# Editing a minibinder against a pectinesterase inhibitor domain

The starting design is a 67-residue minibinder that lays two helices across a helical face of its target, a pectinesterase inhibitor domain-containing protein from Solanoideae. Nothing here was made or tested in a lab: all structures and binding effects are predictions.

Target: MELALANATNTISTIENMLSSKEFDPFAIDCLKDCLELYADAIAMLVDAFTAYLSEHFDIATVLMRTVMDAASTCDEGFTEKKGGLTLLAKENYNLFQLSDISSCIIKQISSVPS

Starting design: SEEKKELKKEMLEILEGMREALDENSIVRKEGKNGDGDDKLPEMIEITKVIIELKEELMKVVKELED

In silico complex, binder last:
């Protein structure tokens, strides 16, 4: 969970820096702004998921982690849909998706009673 | 066990601080949308730095919990 949070906070800083540079065309700027909002929401969900995990509310934590995965997918989809095969944030979106998926699986294993 | 409770309490305090910073960032971001849009970016960057520092503190406490 902490690795996903670290990734999301670093990515939002990257997006803010990219917007500050103003070196991108209007379509890229729109996508970056959309992703900024998605990542801000994702960080809030990661914080809430961590709080839920510490409170032993594992079902809530799992749902929040899946929502974080959706945010990463939505950001990546926005760049893909805008044509030109933009790869901005592709690595960051992939990493967040994978870290959140791994975290969700780990929480599920902790909450299940196979043994 | 008392050490785990203290570490857990410290993590919850850090998470609360992060949530407060995230709420402030959300307000700034929404005001930027209503206004010029771009003039709020430096404030959002400063709040993001606070969130990153709190995340680093959280990761330190998590490391101590894991031994």

The binder's first helix rests Leu12, Leu15, Met18 and Leu22 on a largely hydrophobic strip that includes target Ile43, Val47, Phe50 and Leu54. Its second helix runs from target Leu19 and Ser20 past Glu16 and Thr9 to Leu5 and Phe50. Salt bridges link binder Arg19, Arg29 and Asp38 to target Asp48, Asp41 and Lys33, respectively.

Each mutant is built on the best design so far and compared with it.

## 1. L41I

Binder Leu41, in the second helix, packs against target Glu16, Leu19 and Ser20. Does its isomer serve as well?

Result: Predicted binding is reduced, and the edit is dropped. Of those partners, Ile41 keeps only Leu19. The lost packing may be the cost in this design, despite small gains elsewhere.

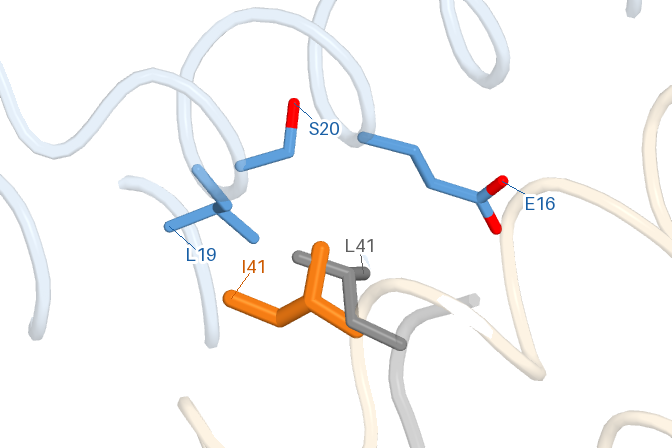
L41I near target Glu16, Leu19 and Ser20, with the old side chain in gray, the new one in orange and target residues in blue. These views use one predicted model apiece and draw its polar contacts as dashes; the text follows the consensus of the predictions, so the two can differ.

## 2. K55R

Further along that helix, binder Lys55 lies against target Leu5 and Ala6. What happens with arginine?

Result: The mutant comes out far behind in the prediction and is discarded. It has no reliable pose, so contacts cannot explain why an edit that preserves the charge costs so much here.

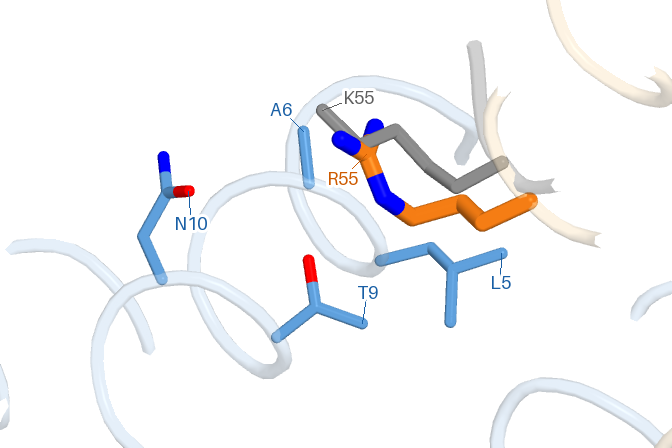
K55R with target Leu5, Ala6, Thr9 and Asn10.

## 3. K8R/L12W

In the binder's first helix, Lys8 packs on target Leu54 and hydrogen-bonds to its backbone, while Leu12 touches target Thr51 and Leu54. Do larger side chains matter?

Result: Predicted binding is essentially unchanged, and neither edit is kept. Arg8 and Trp12 reproduce the old contacts, suggesting that this end has room for bulk but little use for it.

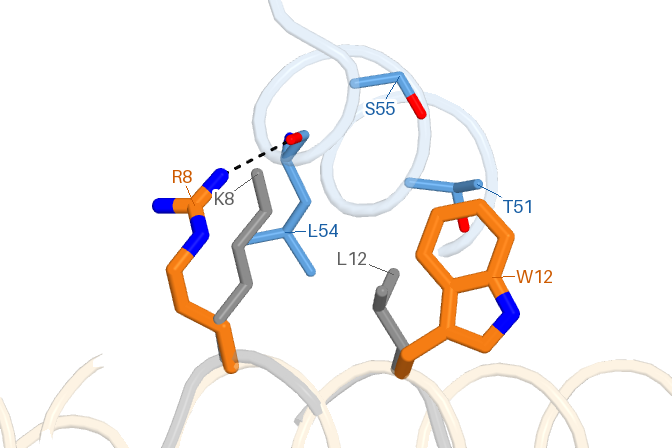
L12W and K8R beside target Thr51, Leu54 and Ser55.

## 4. L15E

Binder Leu15 sits on target Val47 and Phe50, in the middle of the strip. How does glutamate fare?

Result: Computed binding goes down sharply, with no trustworthy pose, so Leu15 stays. A carboxylate pressed against these nonpolar residues would probably shed water without finding a polar partner.

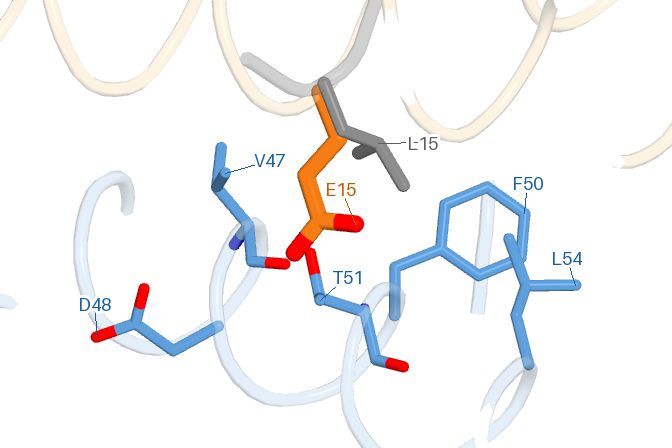
L15E, overlaid on the earlier design's pose, with target Val47, Asp48, Phe50, Thr51 and Leu54.

## 5. M44L/V62M

In the binder's second helix, Met44 contacts target Leu36 and Val62 contacts target Phe50. What comes of shortening one and lengthening the other?

Result: Predicted binding is improved, and both edits are carried forward. Leu44 only grazes target Glu16 and Leu36, while Met62 keeps Phe50 and reaches target Glu2. Binder Arg29 also forms a salt bridge with target Glu37. Methionine's reach may help, but the two edits cannot be judged separately.

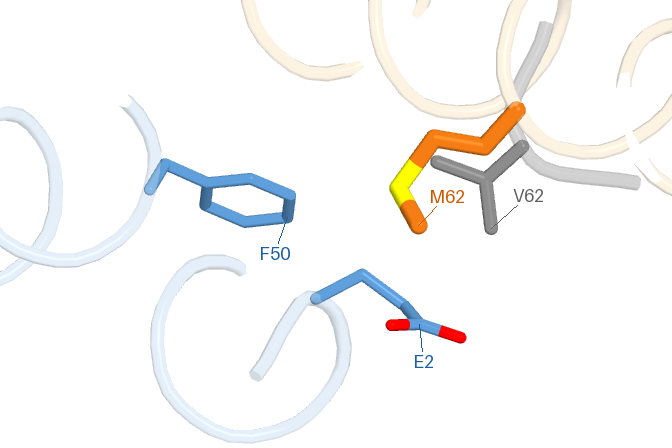
V62M next to target Glu2 and Phe50.

## 6. L58E

Binder Leu58 also leans on target Phe50, from the second helix. Can this position take a charge?

Result: The edit is predicted to be very harmful and is rejected. No convincing pose emerges. As at position 15, the likely trouble is an acid where an aromatic ring needs nonpolar cover.

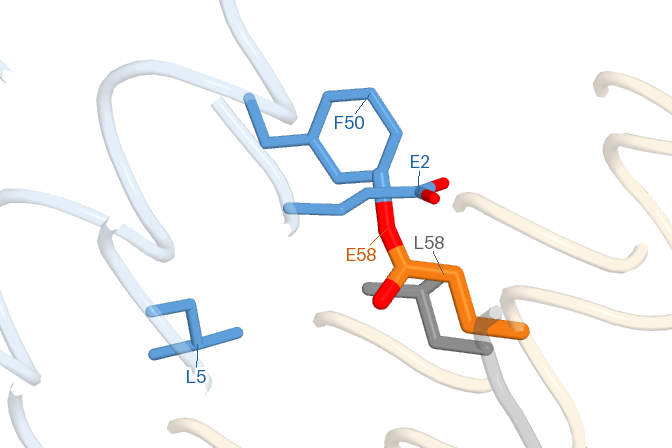
L58E with target Glu2, Leu5 and Phe50.

## 7. N25H

Asn25, in the binder's first helix, only brushes target Glu16 and Ala40. What does histidine do?

Result: Predicted affinity is higher, and His25 joins the best design so far. It hydrogen-bonds to target Glu16. The ring probably places a donor within reach of a carboxylate that asparagine hardly engaged.

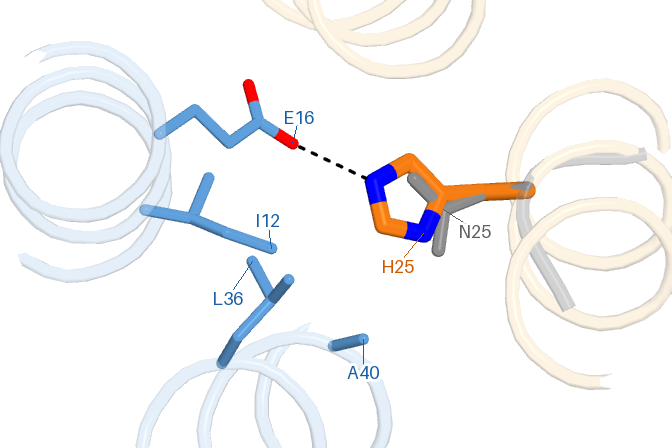
N25H among target Ile12, Glu16, Leu36 and Ala40.

## 8. M11A

Binder Met11, in the first helix, packs against target Leu54. What if it shrinks to alanine?

Result: The mutant comes out ahead in the prediction, so Ala11 is kept. It scarcely meets Leu54, but binder Met62 now packs there and leaves target Glu2. Trimming one side chain may have let another settle onto a more suitable, hydrophobic partner.

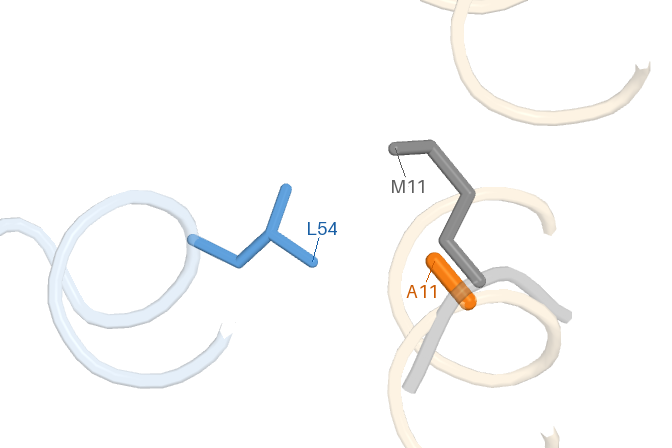
M11A beside target Leu54.

## 9. L41I/K55R

Binder Leu41 now touches target Leu19 and Ser20, and binder Lys55 still lies on target Leu5 and Ala6. How do these earlier edits behave together in the updated design?

Result: The pair is predicted to be harmless, though no advance, and is set aside. Ile41 holds both contacts. Arg55 keeps its packing and hydrogen-bonds to target Thr9, Asn10 and the Ala6 backbone. Each edit lost alone in the starting design, so their effects appear to depend on the surrounding sequence.

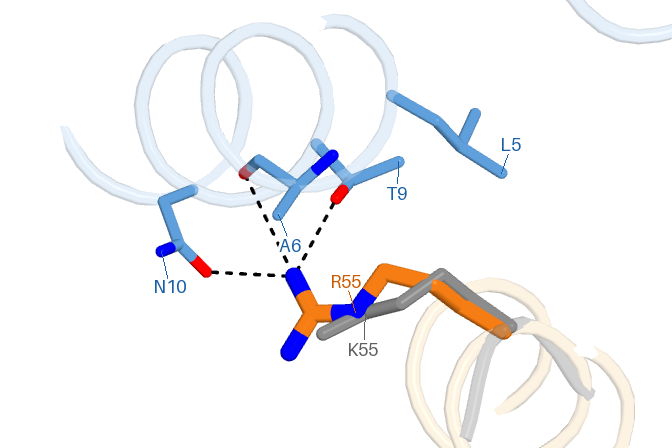
K55R alongside target Leu5, Ala6, Thr9 and Asn10.

## 10. L22D/M62Y/L65F

Binder Leu22 covers target Ile43, Ala44 and Val47. In the second helix, Met62 packs on target Phe50 and Leu54, and Leu65 just grazes Leu54. What do an acid and two aromatics bring?

Result: Predicted affinity is much lower, and all three are dropped. Asp22 retains only Ile43, and binder Met18 loses Val47. Tyr62 touches target Glu2, Phe50 and Tyr53, while Phe65 finds no stable partner. A charge on the hydrophobic strip is a plausible culprit, though it is not tested alone.

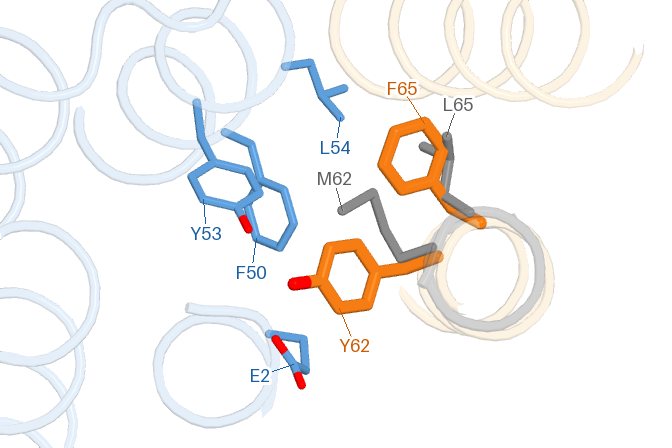
M62Y and L65F with target Glu2, Phe50, Tyr53 and Leu54.

## 11. L15M/R19D/M59P

Binder Leu15 packs on target Val47 and Phe50, Arg19 pairs with target Asp48, and Met59 touches target Glu2. How does the design respond to methionine, aspartate and proline?

Result: Computed binding goes down, and none is retained. Met15 preserves its contacts, but Asp19 puts a negative charge near Asp48, and Pro59 hardly reaches Glu2. Charge repulsion and proline's strain on the second helix could both contribute.

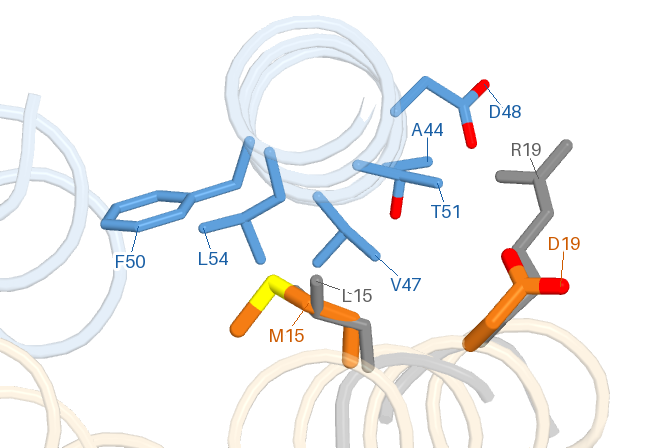
L15M and R19D with target Ala44, Val47, Asp48, Phe50, Thr51 and Leu54.

## 12. L12Y/T48Y/M59G

Binder Leu12 contacts target Thr51 and Leu54, and Met59 contacts target Glu2. Binder Thr48, midway along the second helix, packs on target Ser13 and Glu16 and hydrogen-bonds to the latter. What follows from two tyrosines and a glycine?

Result: Predicted binding is greatly reduced, so the set is discarded. Tyr12 keeps its packing and adds hydrogen bonds to target Ser55. Tyr48 trades its old contacts for target Ile12, and Gly59 all but leaves Glu2. The lost Glu16 bond or glycine's weak helix preference may outweigh the gains.

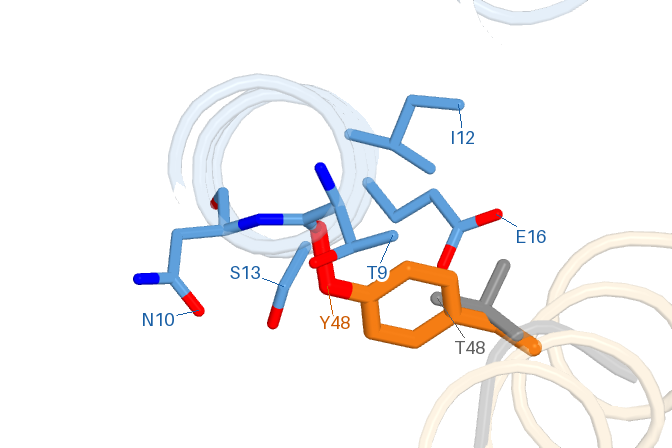
T48Y with target Thr9, Asn10, Ile12, Ser13 and Glu16.

## 13. I51Y/L58I

In the binder's second helix, Ile51 lightly touches target Thr9 and Ile43, and Leu58 rests on target Phe50. How do tyrosine and isoleucine fit?

Result: This mutant falls far behind in the prediction, without a dependable pose, and is dropped. Tyrosine may crowd the interface, or isoleucine may sit poorly on Phe50, but there are no contacts to settle it.

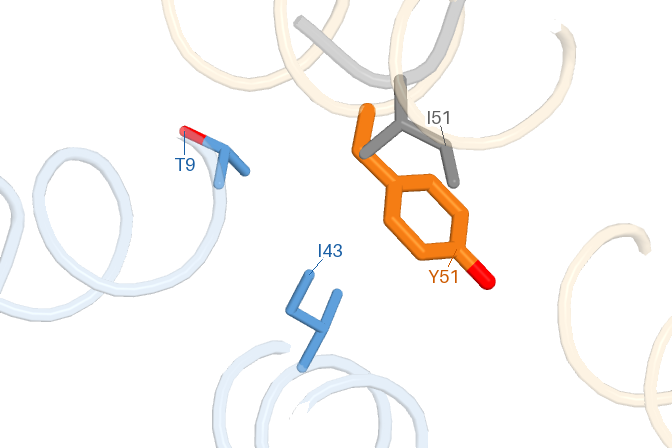
I51Y near target Thr9 and Ile43.

## 14. K55R/M59I/D67Q

Binder Lys55 lies on target Leu5 and Ala6, Met59 touches target Glu2, and the terminal Asp67 has no lasting contact. What is the effect of changing all three?

Result: The combination is predicted to be helpful and becomes the best design so far. Arg55 again hydrogen-bonds to target Thr9, Asn10 and the Ala6 backbone. Ile59 stays on Glu2, and Gln67 remains free, though it removes a negative charge facing a generally acidic target. Those same arginine bonds brought no net gain in mutant 9, so they cannot take sole credit.

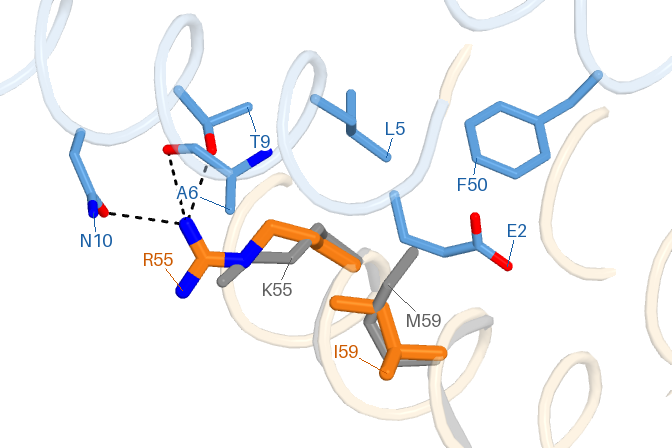
K55R and M59I with target Glu2, Leu5, Ala6, Thr9, Asn10 and Phe50.

## 15. G37P/L41I

Gly37, in the loop between the binder's helices, makes no steady contact, while binder Leu41 packs on target Leu19 and Ser20. Do proline and isoleucine make a difference?

Result: Computed binding stays about level, and the edits are left out. Pro37 packs on target Lys33 and Leu36, Ile41 adds target Glu16, and binder Asp36 pairs with target Lys33. The extra contacts bring no evident benefit, for reasons the structure leaves unclear.

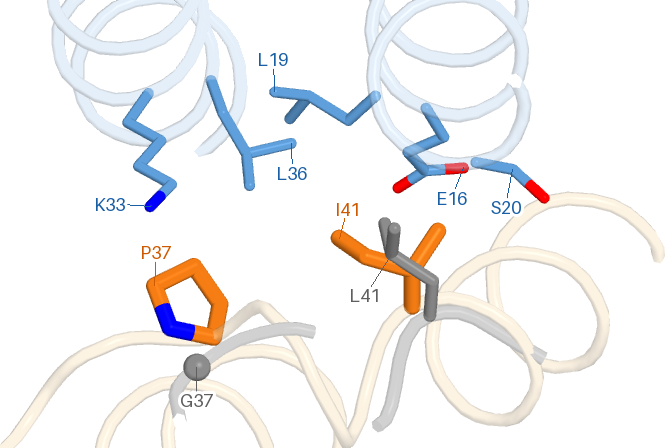
L41I and G37P with target Glu16, Leu19, Ser20, Lys33 and Leu36.

## 16. K8R/M18P/I45V

Binder Lys8 grips target Leu54, Met18 packs on target Leu5 and Val47, and Ile45 skims target Glu16, Asn17 and Ser20. How do arginine, proline and valine fare?

Result: Predicted affinity is far lower, no pose is credible, and nothing is kept. Arg8 was tolerated in mutant 3, and Ile45 has little contact to lose. Suspicion falls on Pro18, which could kink the first helix.

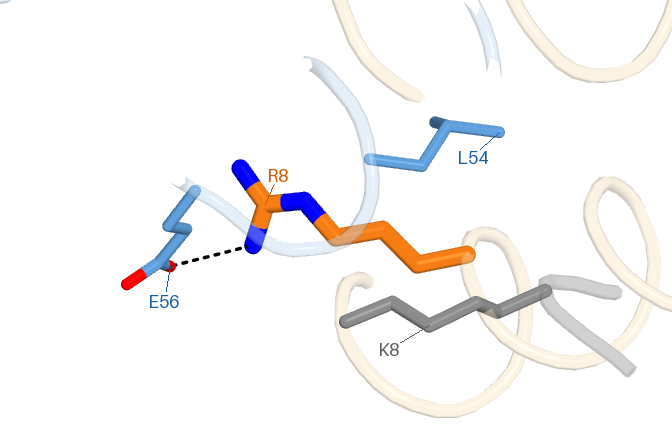
K8R near target Leu54 and Glu56.

## 17. L15F/L22N/L44I

Binder Leu15 rests on target Val47 and Phe50, Leu22 covers target Ile43, Ala44 and Val47, and Leu44 grazes target Glu16 and Leu36. What happens when these leucines are replaced?

Result: Computed binding goes down steeply, and the leucines stay. Phe15 adds target Leu54, and Ile44 packs on Glu16. Asn22 hydrogen-bonds to the backbone of target Ala40 but keeps only Ile43 of its old partners, while binder Met18 loses Val47. The echo of mutant 10 suggests that a polar residue at 22 weakens packing on the strip, although the other edits may share the blame.

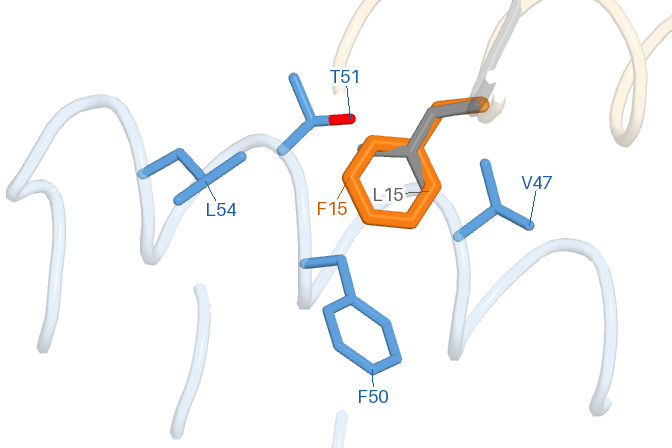
L15F with target Val47, Phe50, Thr51 and Leu54.

## What this target wants

The overall best design is mutant 14, which carries M11A/N25H/M44L/K55R/M59I/V62M/D67Q. Its modelled interface is confident, and it comes out far ahead of the start in the prediction.

Final design: SEEKKELKKEALEILEGMREALDEHSIVRKEGKNGDGDDKLPELIEITKVIIELREELIKVMKELEQ

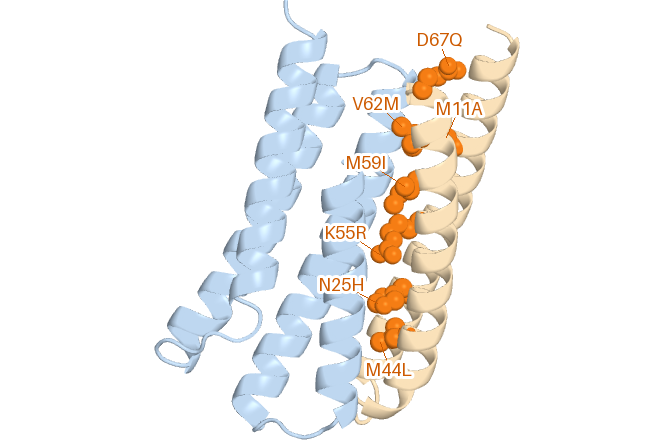
The final complex, with the target in pale blue, the binder in pale orange and side chains that differ from the start as orange spheres.

The predictions favor nonpolar cover for the target's strip from Ile43 to Leu54. Binder Leu15 and Leu58 matter most clearly, since glutamate at either is enough for a large predicted loss. Met18, Leu22 and Met62 complete that cover, and a small residue at binder position 11 seems to leave room for Met62.

Around this core, the predictions favor well-placed polar partners: binder His25 and Thr48 for target Glu16, and binder Arg19 for target Asp48. Binder Arg55 can hydrogen-bond to target Thr9 and Asn10, but its value depends on the rest of the design.

Avoid acids against target Val47 and Phe50. On weaker evidence from combined edits, also avoid polar residues at binder position 22, an acid at 19, tyrosine at 48 or 51, and proline or glycine within the helices. Extra contacts alone do not guarantee better predicted binding.